The target was the Sigma 54 modulation protein / S30EA ribosomal protein from Planctomycetota.

Target sequence: MAISVHARGIRMTESLKSWVETKLESAVSRLGHRGQSVRVLLFDENGPNRGGEDKACRVVVRMARNETLVVEDKDVHIHALVDRVCDRIALAIDRRAERRRAHR

Starting nanobody, numbered sequentially along the chain: QVQLVESGGGLVQPRGSLRLSCAASGFIEDIFGVSWYRQAPGKEREMVSTIRIASDSTNYSDSVKGRFTISRDNAKNTVYLHMNSLKPEDTAVYYCNAYGFDDDPWGQGTQVTVSS

All structures and outcomes here were computed, not measured, and reflect an assessment of the predicted binding interface.

The first variant changed F to W at position 32, in the binder's CDR1, and ranked lower than the starting design. Neither molecule could be placed reliably on the target, so no contacts explained the difference. The starting design remained the current lead.

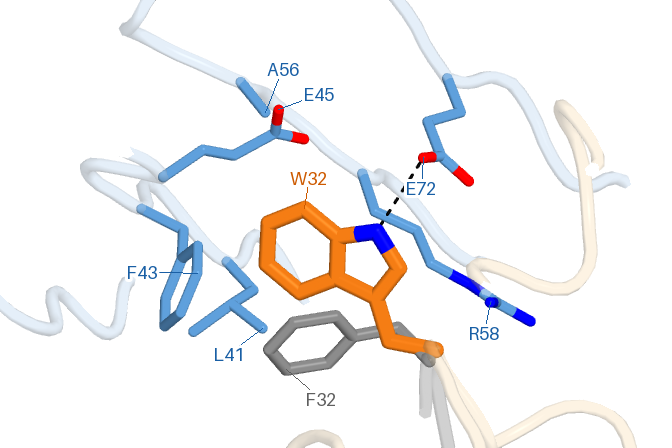
F to W at position 32 near target L41, F43, R58 and E72, with the old side chain gray, the new one orange and target residues blue. The close-ups each come from a single predicted structure, whose polar contacts are dashed; a bond that most other predictions lack is treated as absent in the text.

Pairing F to I at position 27 in CDR1 with R to A at position 52 in CDR2 also ranked lower. The binding mode was still uncertain, and the loss could not be assigned to either mutation. Both were dropped.

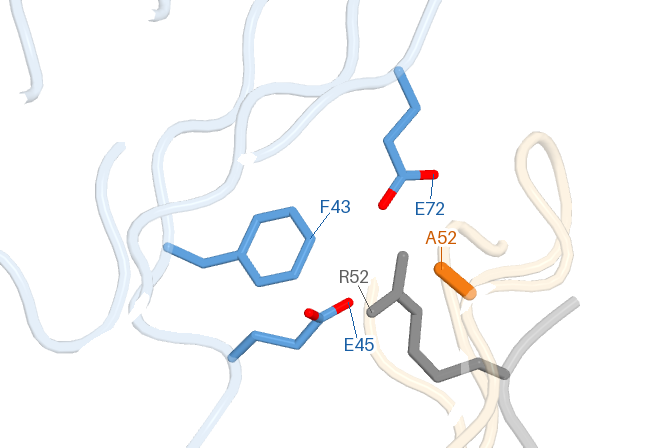
R to A at position 52, with target F43, E45 and E72.

With I to A at position 53, in CDR2, the modelled interface improved. The nanobody now had a well-defined placement, although A53 itself made no consistent contact with the target. The smaller side chain may have helped indirectly, by letting the loop settle. This variant became the current lead.

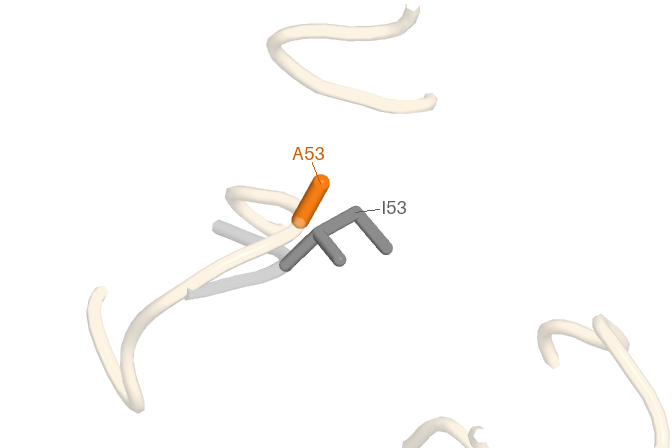
I to A at position 53, with no target residue close enough to show.

Two CDR3 mutations, F to Y at position 101 and D to G at position 102, made the modelled interface deteriorate sharply. In the current lead, F101 lay against target H6, R39, V40, L41 and V60, while D102 formed a salt bridge with target R39. The variant lost its defined placement and was discarded. A hydroxyl added to a largely nonpolar contact or the removal of the charge could each have been responsible.

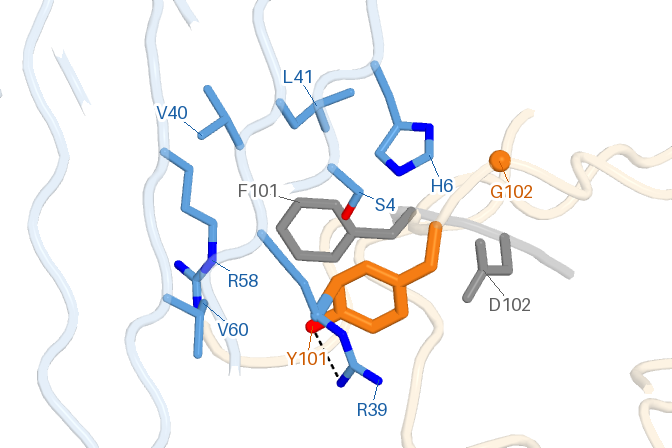
F to Y at position 101 and D to G at position 102, with target H6, R39, V40, L41 and V60.

Changing F to V at position 32 ranked far higher. F32 had touched target L41, F43, R58 and E72, whereas V32 touched only F43, and the binder's R52 gained a contact with that same ring. The aromatic side chain had probably been too bulky here, so touching more residues had not meant fitting better. V32 was carried forward.

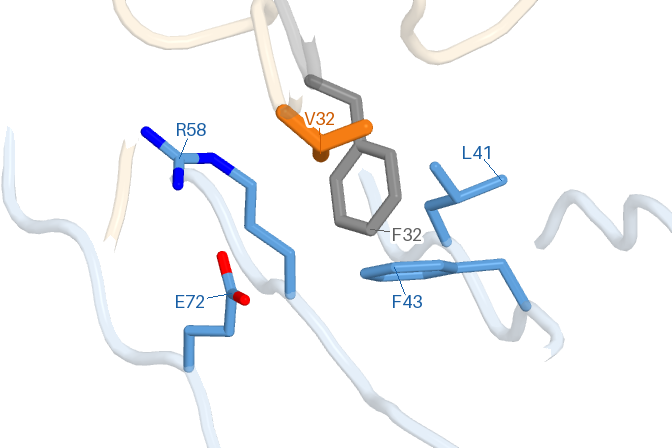
F to V at position 32, with target L41, F43, R58 and E72.

Y to F at position 99, in CDR3, left the ranking essentially unchanged. Y99 had rested against target R8, which F99 only grazed. The binder's S55 gained a hydrogen bond to target E45, while its R52 lost both the contact with target F43 and a salt bridge to E45. These shifts may have offset one another, and the current lead was kept.

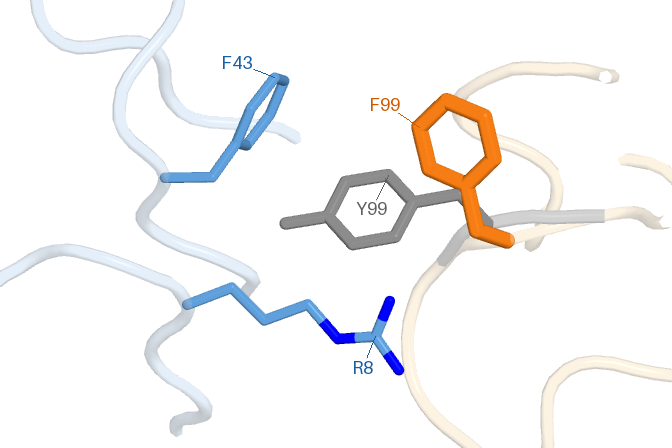
Y to F at position 99, with target R8 and F43.

The modelled interface deteriorated with E to Q at position 29, in CDR1. E29 had made a backbone hydrogen bond to target R58, lain along V60, T68 and V70, and formed a salt bridge with R62. Q29 retained only the hydrogen bond and the V70 contact. Since the two side chains are nearly the same shape, the negative charge seemed to matter, and E29 stayed.

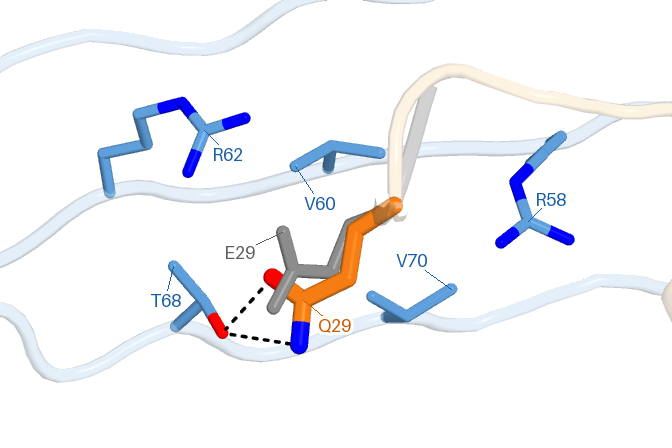
E to Q at position 29, with target R58, V60, R62, T68 and V70.

Replacing D with G at position 103, in CDR3, made no appreciable difference to the ranking. Neither residue engaged the target consistently, which suggested that this acid contributed little. The mutation was not adopted.

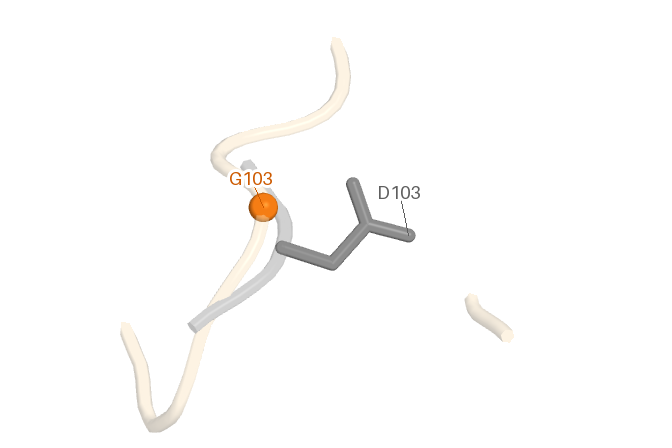
D to G at position 103, with no target residue within drawing range.

A variant combining V to F at position 32 with R to I at position 52 ranked far lower. F32 reached target R8 and L41 as well as F43. I52 still touched target F43 and E45 but could not form the salt bridge that R52 had made with E45, and the binder's S55 picked up a contact with target K74. Crowding and the lost charge pair were both plausible causes, and neither mutation was kept.

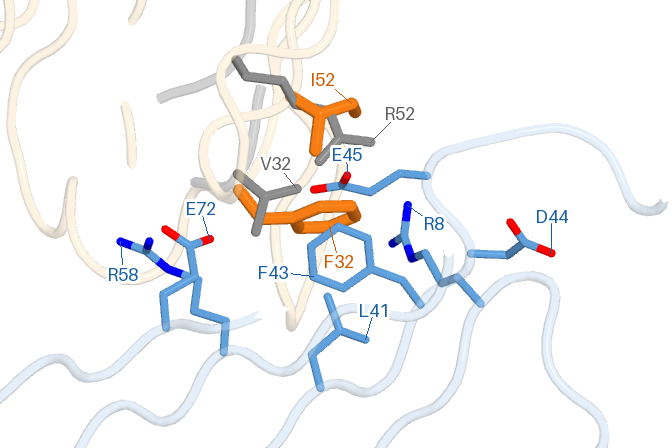
V to F at position 32 and R to I at position 52, with target R8, L41, F43 and E45.

F to D at position 101 caused a large deterioration in the modelled interface, and the nanobody could no longer be positioned with confidence. The ring had covered target H6, R39, V40, L41 and V60. A short, charged side chain cannot supply that broad nonpolar surface and is costly to shield from water, which likely explained the result. F101 was retained.

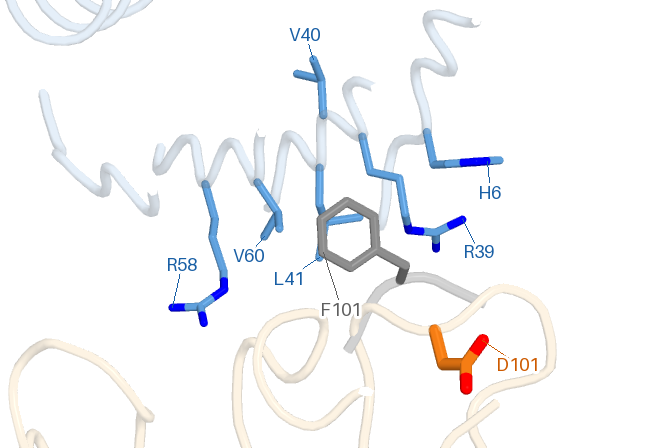
F to D at position 101, with target H6, R39, V40, L41 and V60.

The modelled interface improved when I to V at position 28 was combined with D to E at position 30, both in CDR1. Neither residue at 28 had a lasting target contact. E30 preserved the salt bridges of D30 to target R39 and R62 and also lay against R39. Its extra methylene may have given a better reach, although the two mutations were never separated. Both entered the current lead.

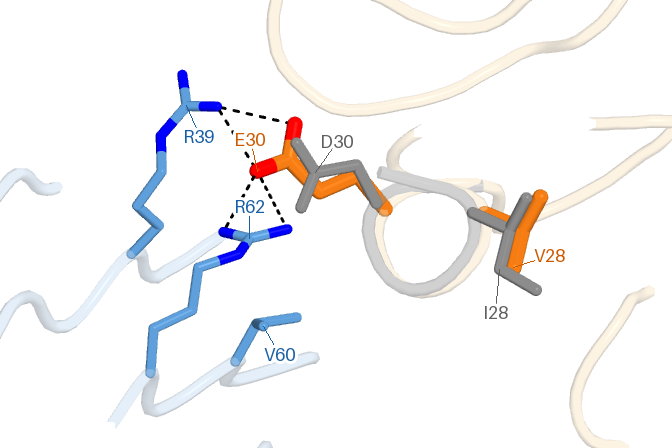
I to V at position 28 and D to E at position 30, with target R39, V60 and R62.

G to R at position 33, in CDR1, together with Y to F at position 99, ranked higher. Like the glycine before it, R33 made no persistent target contact. F99 kept the tyrosine's contact with target R8 and added one with F43, a reasonable partner for a nonpolar ring. Because Y to F alone had been neutral in an earlier lead, the gain may have depended on R33 or on the intervening changes. The pair was carried forward.

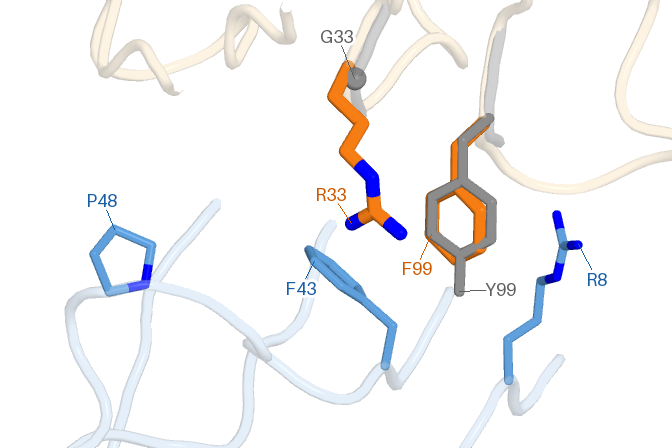
G to R at position 33 and Y to F at position 99, with target R8, F43 and P48.

Introducing V to E at position 32 alongside N to M at position 59, in CDR2, ranked lower. E32 kept the contact with target F43 and added R58, and the binder's I31 gained a backbone hydrogen bond to R58. However, the new carboxylate sat close to target E72. Repulsion between them was a plausible cause, as neither residue at 59 engaged the target, but it was not isolated. The current lead stood.

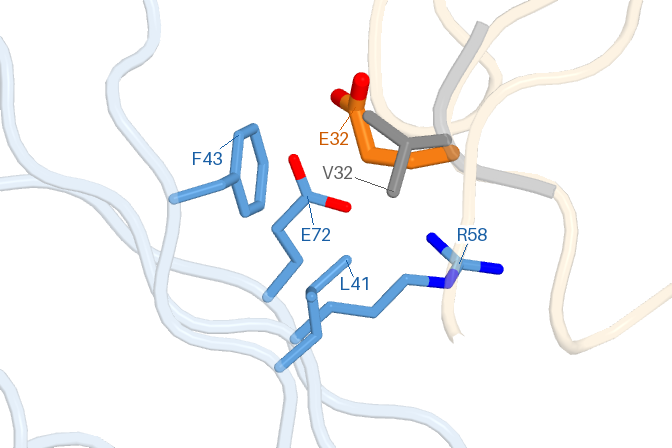
V to E at position 32, with target L41, F43, R58 and E72.

After S was changed to D at position 55, in CDR2, the modelled interface improved. Neither side chain held a stable contact with the target, so the contacts did not account for the gain. The variant became the current lead.

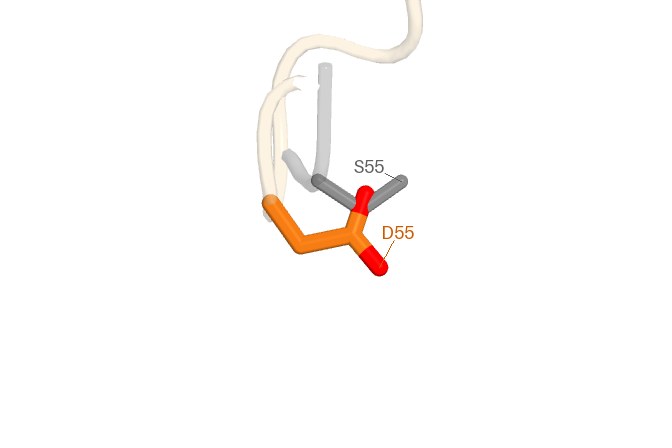
S to D at position 55, with no target residue near enough to appear.

V to F at position 32, this time on its own, ranked far lower. F32 kept the contact with target F43 and extended to E72. With no accompanying mutation, the loss belonged to this position, strengthening the inference that the space beside F43 suited a small side chain. V32 remained.

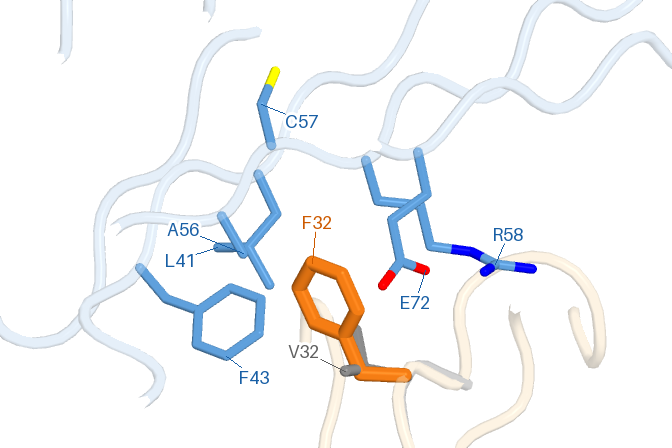
V to F at position 32, with target L41, F43, R58 and E72.

The ranking held about level with D to P at position 104, in CDR3. Proline gave up the salt bridge to target R8, but the binder's D103 took it over. Meanwhile, binder F101 lost a contact with target R58, and D102 lost its backbone hydrogen bond to R8 and its salt bridge with R39. The neighboring acid may have partly compensated, but the mutation was not kept.

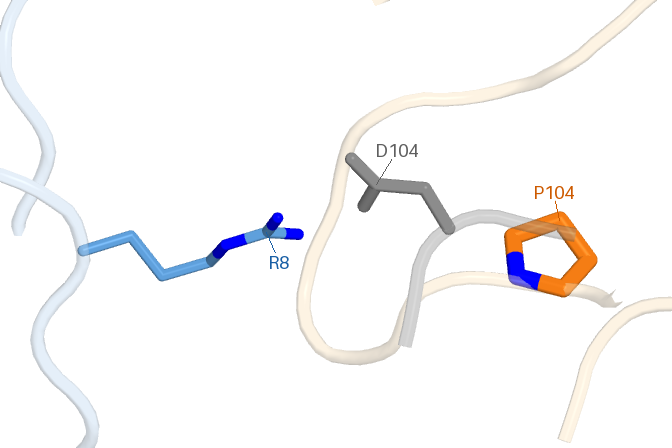
D to P at position 104, with target R8.

With E to L at position 29, the modelled interface deteriorated severely. E29 had hydrogen-bonded through its backbone to target R58 and lain across V60, T68 and V70, but the variant had no dependable placement. Leucine might have been expected to suit those valines, so the result pointed again to the charge, even though E29 showed no salt bridge in this lead. The mutation was rejected.

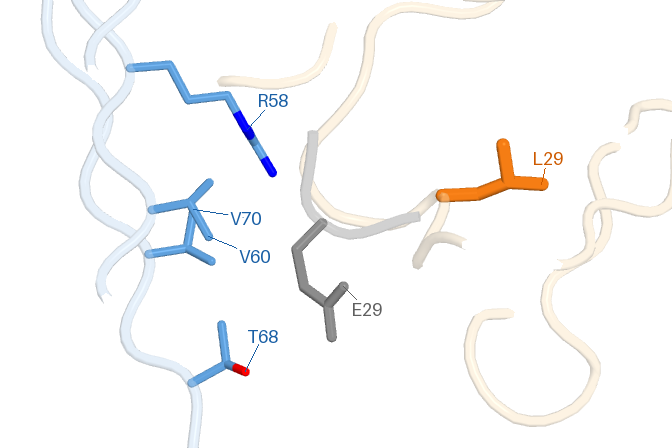
E to L at position 29, overlaid on the earlier design's pose, with target R58, V60, T68 and V70.

E to V at position 29 likewise ranked far lower and left the binding mode unresolved. Valine lacked both the charge and the length with which glutamate had spanned target V60, T68 and V70. Taken with the Q and L variants, this suggested that a polar, preferably acidic, tip was needed near the target's arginines. E29 was retained.

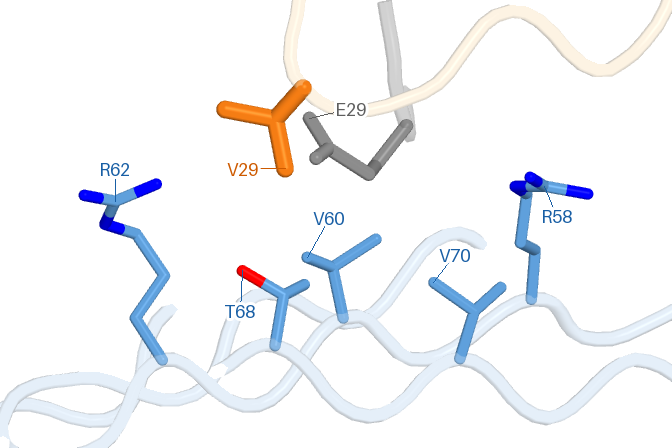
E to V at position 29, overlaid on the earlier design's pose, with target R58, V60, R62, T68 and V70.

The best design overall was the lead established by S to D at position 55. It carried V28, E30, V32, R33, A53, D55 and F99, ranked far higher than the start, and had a confidently predicted interface.

Final sequence: QVQLVESGGGLVQPRGSLRLSCAASGFVEEIVRVSWYRQAPGKEREMVSTIRAADDSTNYSDSVKGRFTISRDNAKNTVYLHMNSLKPEDTAVYYCNAFGFDDDPWGQGTQVTVSS

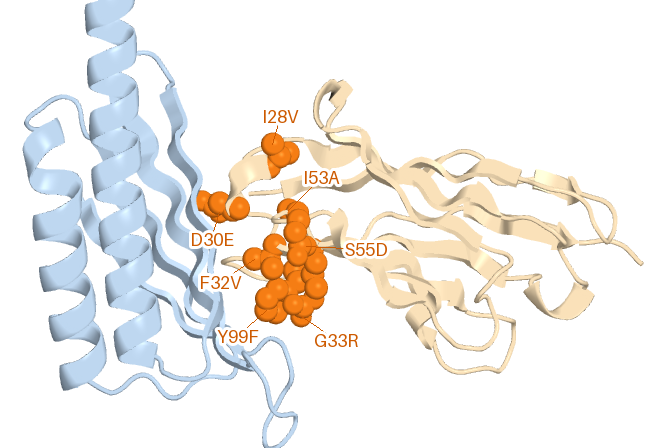
The final complex, with the target pale blue, the binder pale orange and side chains that differ from the start as orange spheres.

The predictions favored a binder that covered the nonpolar parts of the target's strands and met the surrounding arginines with acids. In CDR3, this meant a phenylalanine at 101 over target H6, R39, V40, L41, R58 and V60, with F99 against target R8 and F43. Binder G100 and D102 made backbone hydrogen bonds to R8, while D102 and D104 formed salt bridges with R39 and R8, respectively.

In CDR1, the models preferred glutamate at 29 along target V60, T68 and V70, an acid at 30 paired with target R39, and a small nonpolar residue at 32 beside target F43. The backbones of binder E29 and I31 hydrogen-bonded to target R58. In CDR2, R52 supplied a positive partner for target E45 and A54 touched target E72, while A53 and D55 were favored without direct contacts.

The predictions argued against an aromatic ring at binder position 32, an uncharged replacement for E29 and an acid in place of F101. Less certainly, since they came only in pairs of mutations, they also disfavored an acid at 32 near target E72, the removal of R52, and Y101 combined with G102.